Mutations in a nanobody designed against an ASCH domain protein

The target, an ASCH domain-containing protein from Rhodobacterales: MVAYNFLPEFSAAIQAGEKWSTIRPNGKRAHARAGQELQLYTGMRSPRCALLLRVPCAAAMPIEIHRDAAYVNGERRDNPAYFETLAAMEGFANFGNMQAWFDRRYGLPVLDFTQIKWAWATRIEGDAA

The starting binder, a 122-residue nanobody (VHH): EVQLVESGGGVVQPGRSLRLSCAASGFFIRFWRMHWVRQAPGKGLEWIGNINRLGITKYNPSLKSLVTISRDDSTNTLYLQMNSLRAEDTAIYYCARGSPGVTYDIGGLNYWGKGTLVTVSS

Structure prediction before any mutation:
Amino acid sequence: MVAYNFLPEFSAAIQAGEKWSTIRPNGKRAHARAGQELQLYTGMRSPRCALLLRVPCAAAMPIEIHRDAAYVNGERRDNPAYFETLAAMEGFANFGNMQAWFDRRYGLPVLDFTQIKWAWATRIEGDAA
Amino acid sequence: EVQLVESGGGVVQPGRSLRLSCAASGFFIRFWRMHWVRQAPGKGLEWIGNINRLGITKYNPSLKSLVTISRDDSTNTLYLQMNSLRAEDTAIYYCARGSPGVTYDIGGLNYWGKGTLVTVSS
């Protein structure tokens, strides 16, 4: 099982099923693989630590974000509709906001990153169950 | 370019039904919470309802029995079905795209169509 920490601003989107991926830099610790349990937290290593969601990893793929394209598992994406889909998955209001966030935090292009996607098998707002 | 274009408005007699369409371009509506909102003459915006990426709908309780929201992912089109129309349903009808995690008030809707006018007149 693999734990990921999120800024509090992503908590509502995660719990509503309106964020279902995270894009993380590669490091010493391997990222999750498909089938592993994810534990999604906010406030890790603080008194405000809270578990947001526990879900299976659906996929983990190499990703690059450039100013005019993304590369997902090595395949170039430059269709604007795909950019908006990536923004939706990551919990941003649009692709421009997502790019600005990654540029501010890491500097574009981001090249040695992994996109980790999770299953939506948890309760989504409006479900009867 | 994210764009939303409503259509299907017009003059309709009381008691009739009407279906509005919202054609989306520049994104896939399947992955977003999509909303309908209306504004009657001289009044504020009134939220009608939304549909999430799983196809689950929520409605304004005062309108729940009168409206149905649906979408066609293959044509990237959102629909609003309105039944038993009354004069008070005269309004400009807008579709809008919600923001992740901020979708429960009208202030969180970042992209709007220009609207389509529905006039319910005897």

The site combines target helix residues, including A81, E84, T85 and A88, with target loop residues G17, E18, W20, G91 to N94, and W120. The nanobody meets it mainly through its three binding loops, CDR1, CDR2 and CDR3. Numbering runs sequentially along each chain and follows no antibody scheme, and every mutation is in the binder. All structures and changes in binding described here are computed predictions, with nothing measured at the bench.

1. What happens when F31→G removes a side chain from CDR1 of the starting design? Result: Predicted binding is far weaker. The binder's F31 lies against target W20 and T85, spanning a loop and a helix of the site, whereas the glycine variant cannot be placed on the target with confidence. Losing the ring probably removes important packing, and glycine may also loosen the loop. The start remains the best design so far.

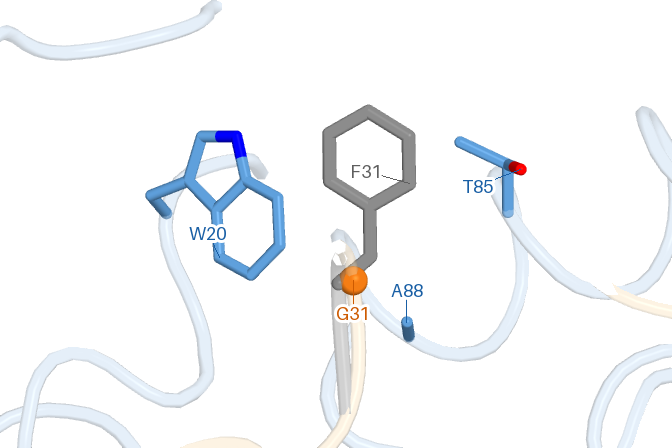
F31→G laid onto the earlier design's pose, with the old side chain gray, the new residue orange, and target W20, T85 and A88 blue. Here and below, any dashes link polar atoms that lie close in one sampled model; the text counts only contacts that most of the models share.

2. How does R53→Q, in CDR2, compare? Result: The variant is predicted to bind much more weakly. Arginine donates a hydrogen bond to the backbone of target G17 and rests on target W20. The shorter, neutral glutamine does neither and settles against target E18 and W120. Elsewhere, binder F31 gains contact with target W120, while binder P100 leaves target E18. These new contacts appear to be poor substitutes, and R53 stays.

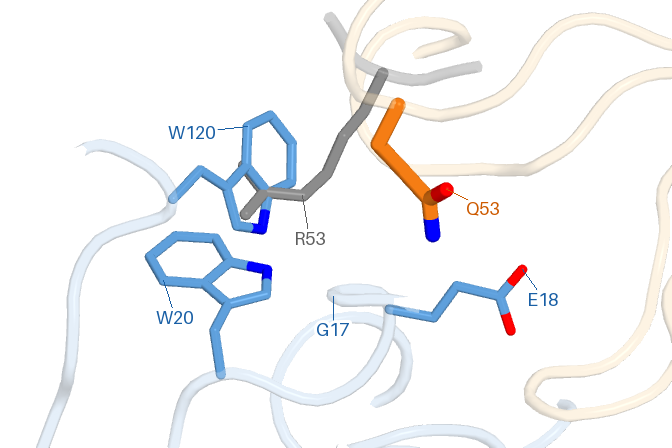
R53→Q with target G17, E18, W20 and W120.

3. What does an aromatic ring do at the same position, as R53→F? Result: This mutation is expected to hurt badly and is set aside. No reliable bound arrangement emerges, so there are no new contacts to inspect. Phenylalanine could in principle stack on target W20, but it lacks both the positive charge that favors a tryptophan face and a side-chain donor for the backbone of target G17.

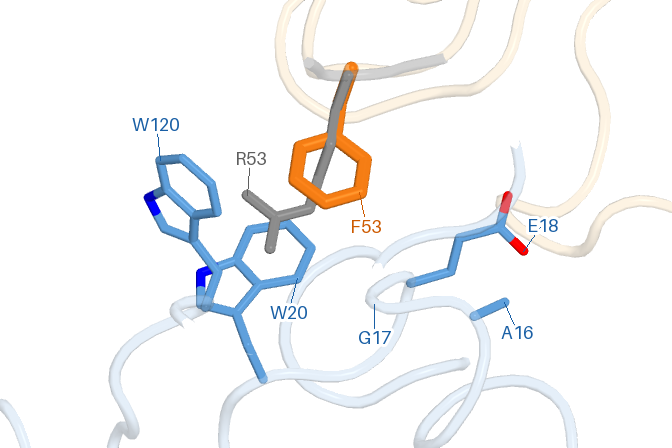
R53→F laid onto the earlier design's pose, near target G17, E18, W20 and W120.

4. Does enlarging a CDR1 ring with F28→W change anything? Result: Predicted binding is about the same. Binder F28 touches target A81, and tryptophan keeps that contact while extending along the helix to target Y82 and T85. Covering more of this surface brings no clear advantage, so the best design so far keeps F28.

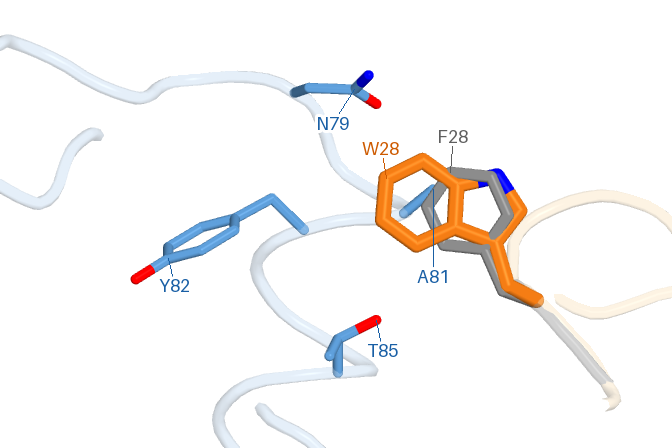
F28→W beside target N79, A81, Y82 and T85.

5. What if that position carries a charge, with F28→R? Result: The variant is predicted to bind more weakly and is dropped. Arginine gives up the packing against target A81 and only grazes target T85. The small nonpolar side chain of an alanine probably pairs better with a flat ring than with a flexible, charged group that prefers water.

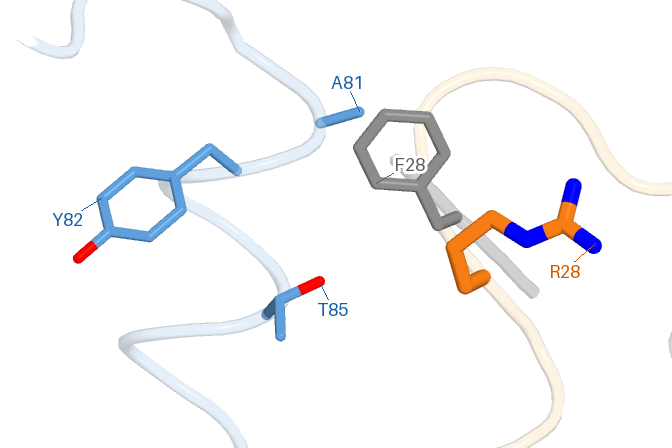
F28→R beside target A81, Y82 and T85.

6. In CDR3, what is the effect of S99→Y? Result: Much weaker binding is predicted. The binder's serine makes only glancing contact with target E18 and A93, yet with tyrosine there the position of the whole nanobody becomes uncertain. One possible reading is that a long, rigid aromatic side chain cannot be accommodated without disturbing CDR3. The mutation is not kept.

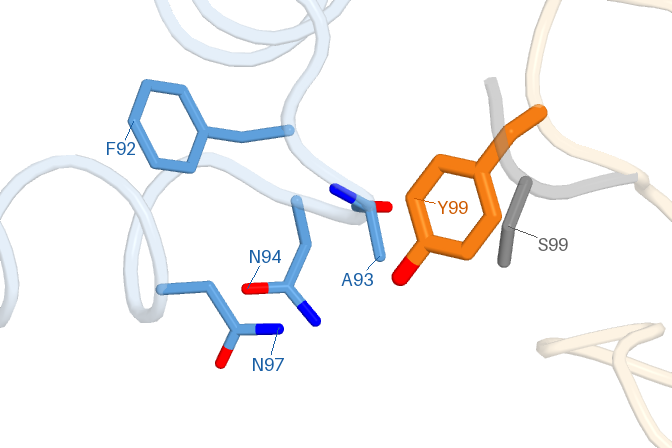
S99→Y laid onto the earlier design's pose, near target F92, A93, N94 and N97.

7. Back in CDR1, how does F31→Q fare? Result: It is expected to hurt severely, and F31 stays. The original ring's packing on target W20 and T85 gives way to a complex too uncertain to interpret. Glutamine has considerable length but is polar and flexible, which suggests that this position needs a broad nonpolar surface as well as reach.

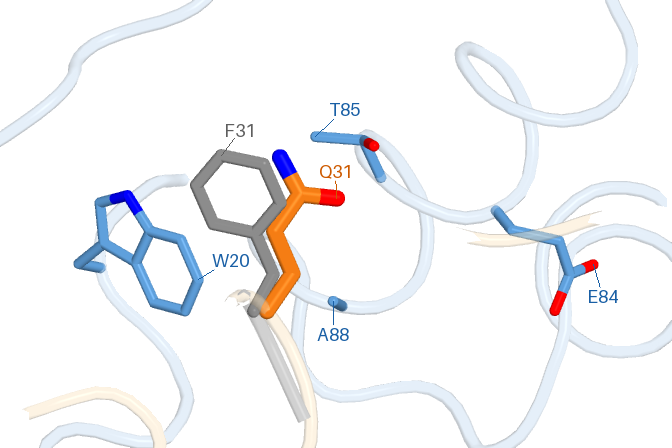
F31→Q laid onto the earlier design's pose, near target W20, E84, T85 and A88.

8. What follows from R53→H, which puts a polar ring in CDR2? Result: Predicted binding is far weaker, so arginine is retained. The variant has no dependable placement on the target. Histidine can donate a hydrogen bond, but it is shorter than arginine and mostly uncharged at neutral pH, so it may be unable to engage target G17 and W20 together.

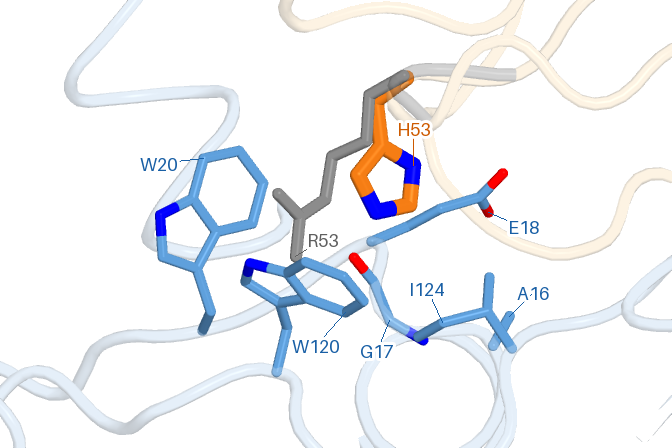
R53→H laid onto the earlier design's pose, near target G17, E18, W20 and W120.

9. How does the small hydroxyl side chain of F31→S behave in CDR1? Result: This variant is predicted to bind far more weakly. Where phenylalanine meets target W20 and T85, serine makes no lasting contact. The nanobody also shifts, with binder V2 parting from target E84 and binder P100 from target E18. Taken with the glycine and glutamine variants, this suggests that F31 helps seat the whole binder, and it stays in place.

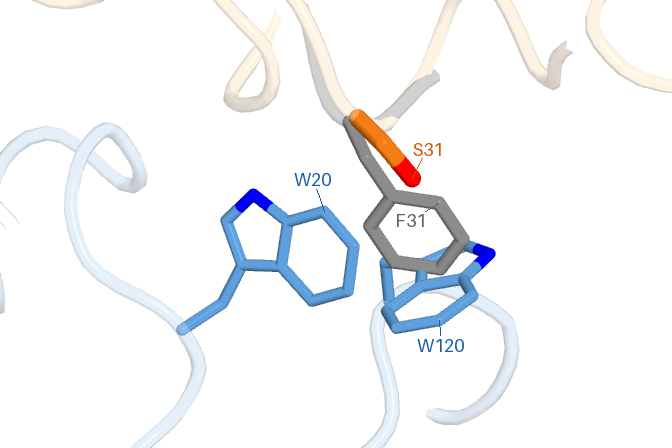
F31→S with the old binder laid onto the new pose, showing target W20 and W120.

10. What does S99→F do in CDR3? Result: Predicted binding is much weaker, and the start is still the best design so far. Phenylalanine packs against target A93, which serine only brushes, and binder R33 adds packing against target E18. These gains do not explain the outcome. As with tyrosine, fitting an aromatic ring here may carry a cost in loop geometry.

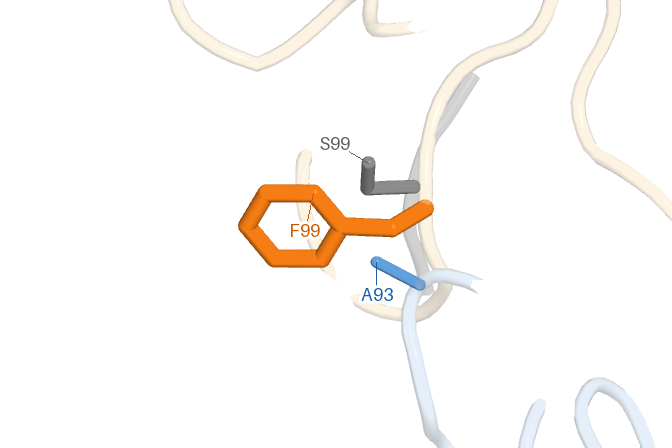
S99→F next to target A93.

11. In CDR2, how does L54→F compare with the best design so far? Result: The variant is predicted to bind more tightly. Leucine rests on target W120, and phenylalanine holds that contact while also reaching target G17. A flat ring plausibly suits both the neighboring tryptophan and the exposed backbone of a glycine. This becomes the best design so far, and F54 is carried forward.

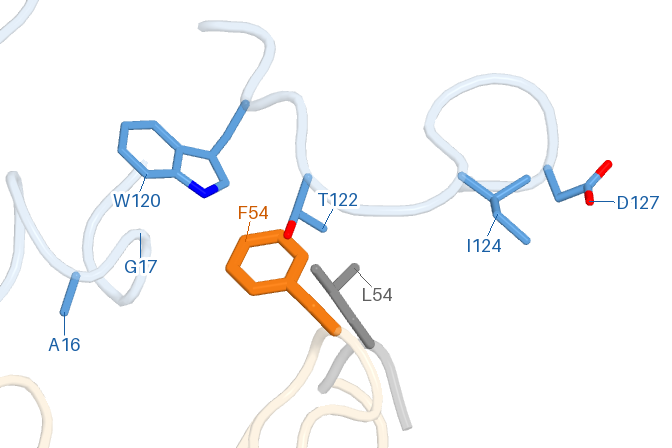
L54→F among target A16, G17, W120, T122, I124 and D127.

12. With F54 in place, what comes of G101→H in CDR3? Result: The mutation is expected to hurt, so glycine stays. Both residues form a hydrogen bond to target E18 through their own backbone, and the contacts leave the difference unexplained. Glycine may allow a loop shape that is less comfortable for a residue with a side chain.

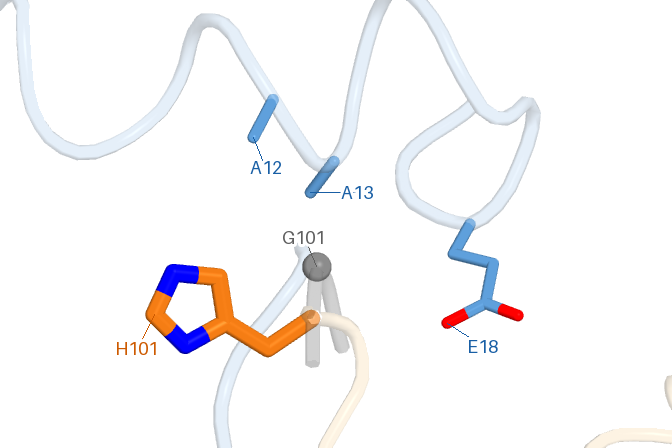
G101→H near target A12, A13 and E18.

13. Does adding a hydroxyl in CDR1, through F28→Y, matter? Result: Predicted binding is essentially unchanged. Tyrosine sits on target A81 just as phenylalanine does, with no new partner for its hydroxyl. Alongside the tryptophan and arginine variants, this points to a position that favors an aromatic ring without much preference among them. F28 is retained.

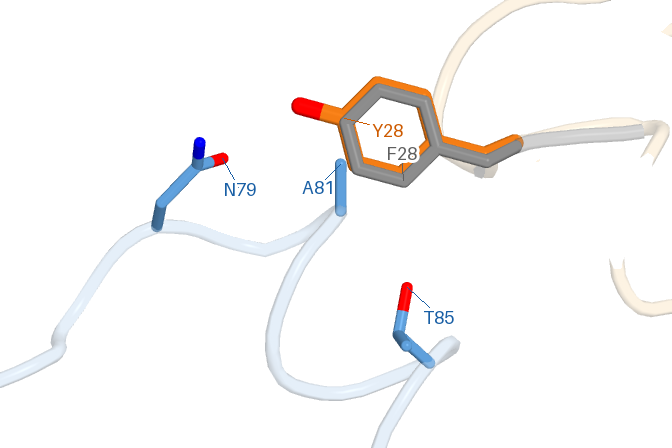
F28→Y beside target N79, A81 and T85.

14. How does R53→F fare now that its neighbor in the binder is F54? Result: Far weaker binding is again predicted, and R53 stays. Arginine's contacts with target G17 and W20 are present in the best design so far, while the variant yields no trustworthy complex. The extra packing at position 54 apparently cannot make up for losing the arginine.

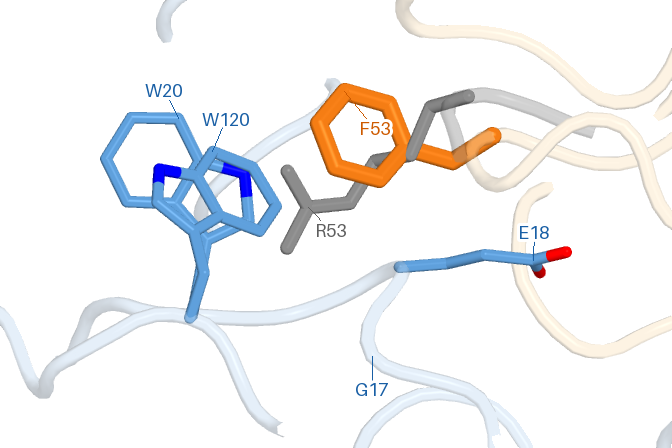
R53→F with target G17, E18, W20 and W120.

15. What about a short amide there, R53→N? Result: The variant is predicted to bind much more weakly and is discarded. Asparagine preserves the hydrogen bond to the backbone of target G17 but loses the packing on target W20, and binder P100 loses contact with target E18. The hydrogen bond alone therefore seems insufficient. Arginine's advantage probably lies in making it while also laying a long, positively charged side chain against the tryptophan.

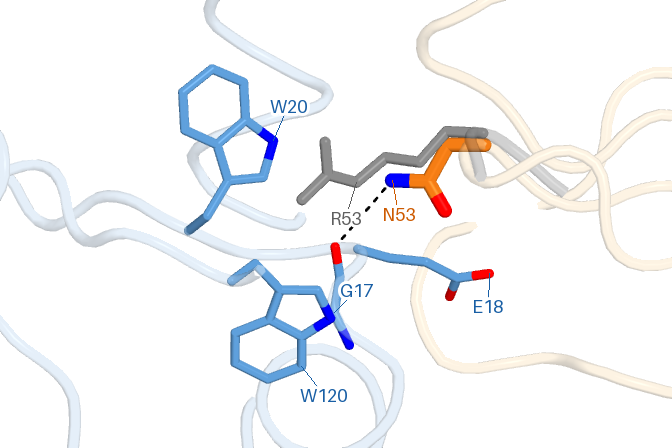
R53→N with target G17, E18, W20 and W120.

16. What is the effect of a branched aliphatic residue in CDR3, S99→I? Result: Predicted binding is stronger. Serine's light touch on target E18 and A93 becomes packing on A93, and binder N110 gains a hydrogen bond to that alanine's backbone. Phenylalanine also reaches target A93, so that contact alone cannot account for the gain. The more compact isoleucine may fill the space while letting CDR3 settle against the target. I99 joins F54 in the best design so far.

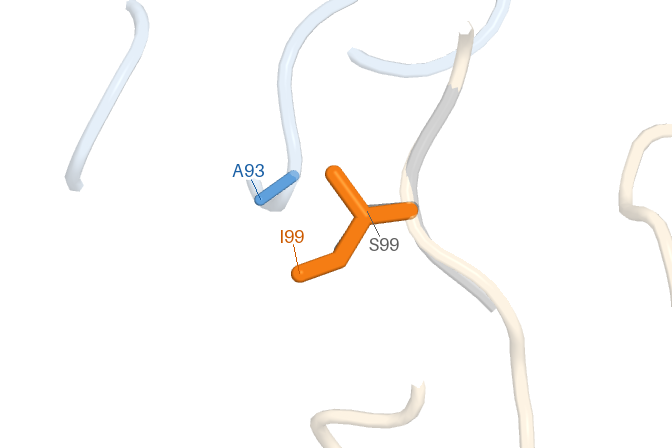
S99→I next to target A93.

17. Farther along CDR3, what does Y104→H do? Result: It is expected to make little difference. Neither tyrosine nor histidine keeps up any contact with the target, which is consistent with a position outside the interface. The best design so far keeps Y104.

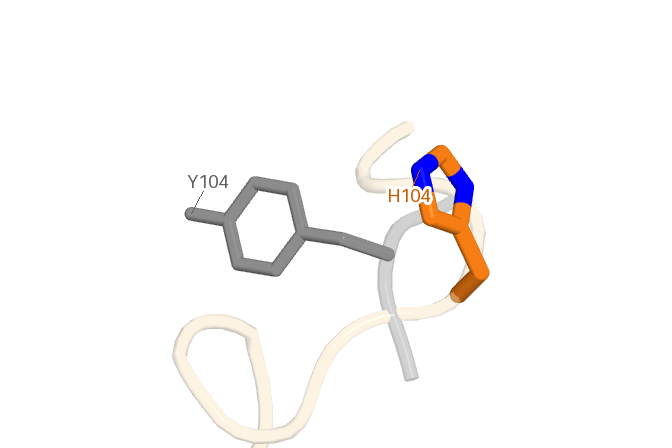
Y104→H, with no target residue close enough to be drawn.

The best design overall carries L54→F and S99→I and is predicted to bind far more tightly than the start. Its interface is modelled with confidence, and in it binder F54 lies against target I124 as well as G17 and W120.

Its sequence: EVQLVESGGGVVQPGRSLRLSCAASGFFIRFWRMHWVRQAPGKGLEWIGNINRFGITKYNPSLKSLVTISRDDSTNTLYLQMNSLRAEDTAIYYCARGIPGVTYDIGGLNYWGKGTLVTVSS

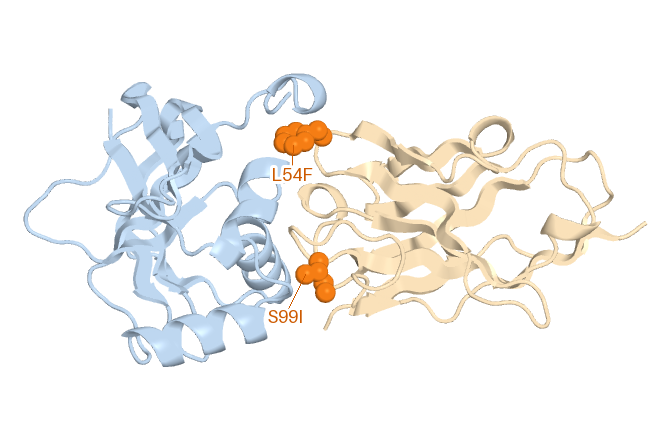
The whole final complex, with the target pale blue, the binder pale orange, and the side chains from L54→F and S99→I as orange spheres.

Against this target, the predictions favor a binder that engages target W20 with both F31 and R53. Binder position 31 appears to need a large nonpolar ring spanning target W20 and T85. Position 53 favors arginine, the only residue tried that both lies on target W20 and hydrogen bonds to the backbone of target G17. Phenylalanine is preferred to leucine at binder position 54, against target G17 and W120, and isoleucine is the best of the residues tried at 99, against target A93. Binder position 28 accepts phenylalanine, tyrosine or tryptophan over target A81, while 104 takes tyrosine or histidine about equally.

Around these positions, the modelled interface has salt bridges from binder R33 to target E18 and from binder R97 to target E84. Binder R97 and N110 hydrogen bond to the backbone of target A93, and binder Y111 to target N94. Binder V2, F27 and W32 gather around target E84, and binder P100 rests on target G91 and F92. None of these binder residues is varied here, so their individual importance is untested.

The predictions argue against small or polar residues at binder position 31, amides or rings in place of R53, arginine at 28, phenylalanine or tyrosine at 99, and histidine in place of G101. They favor side chains whose shape and chemistry match the local surface, since added contact alone can accompany stronger, unchanged or much weaker predicted binding.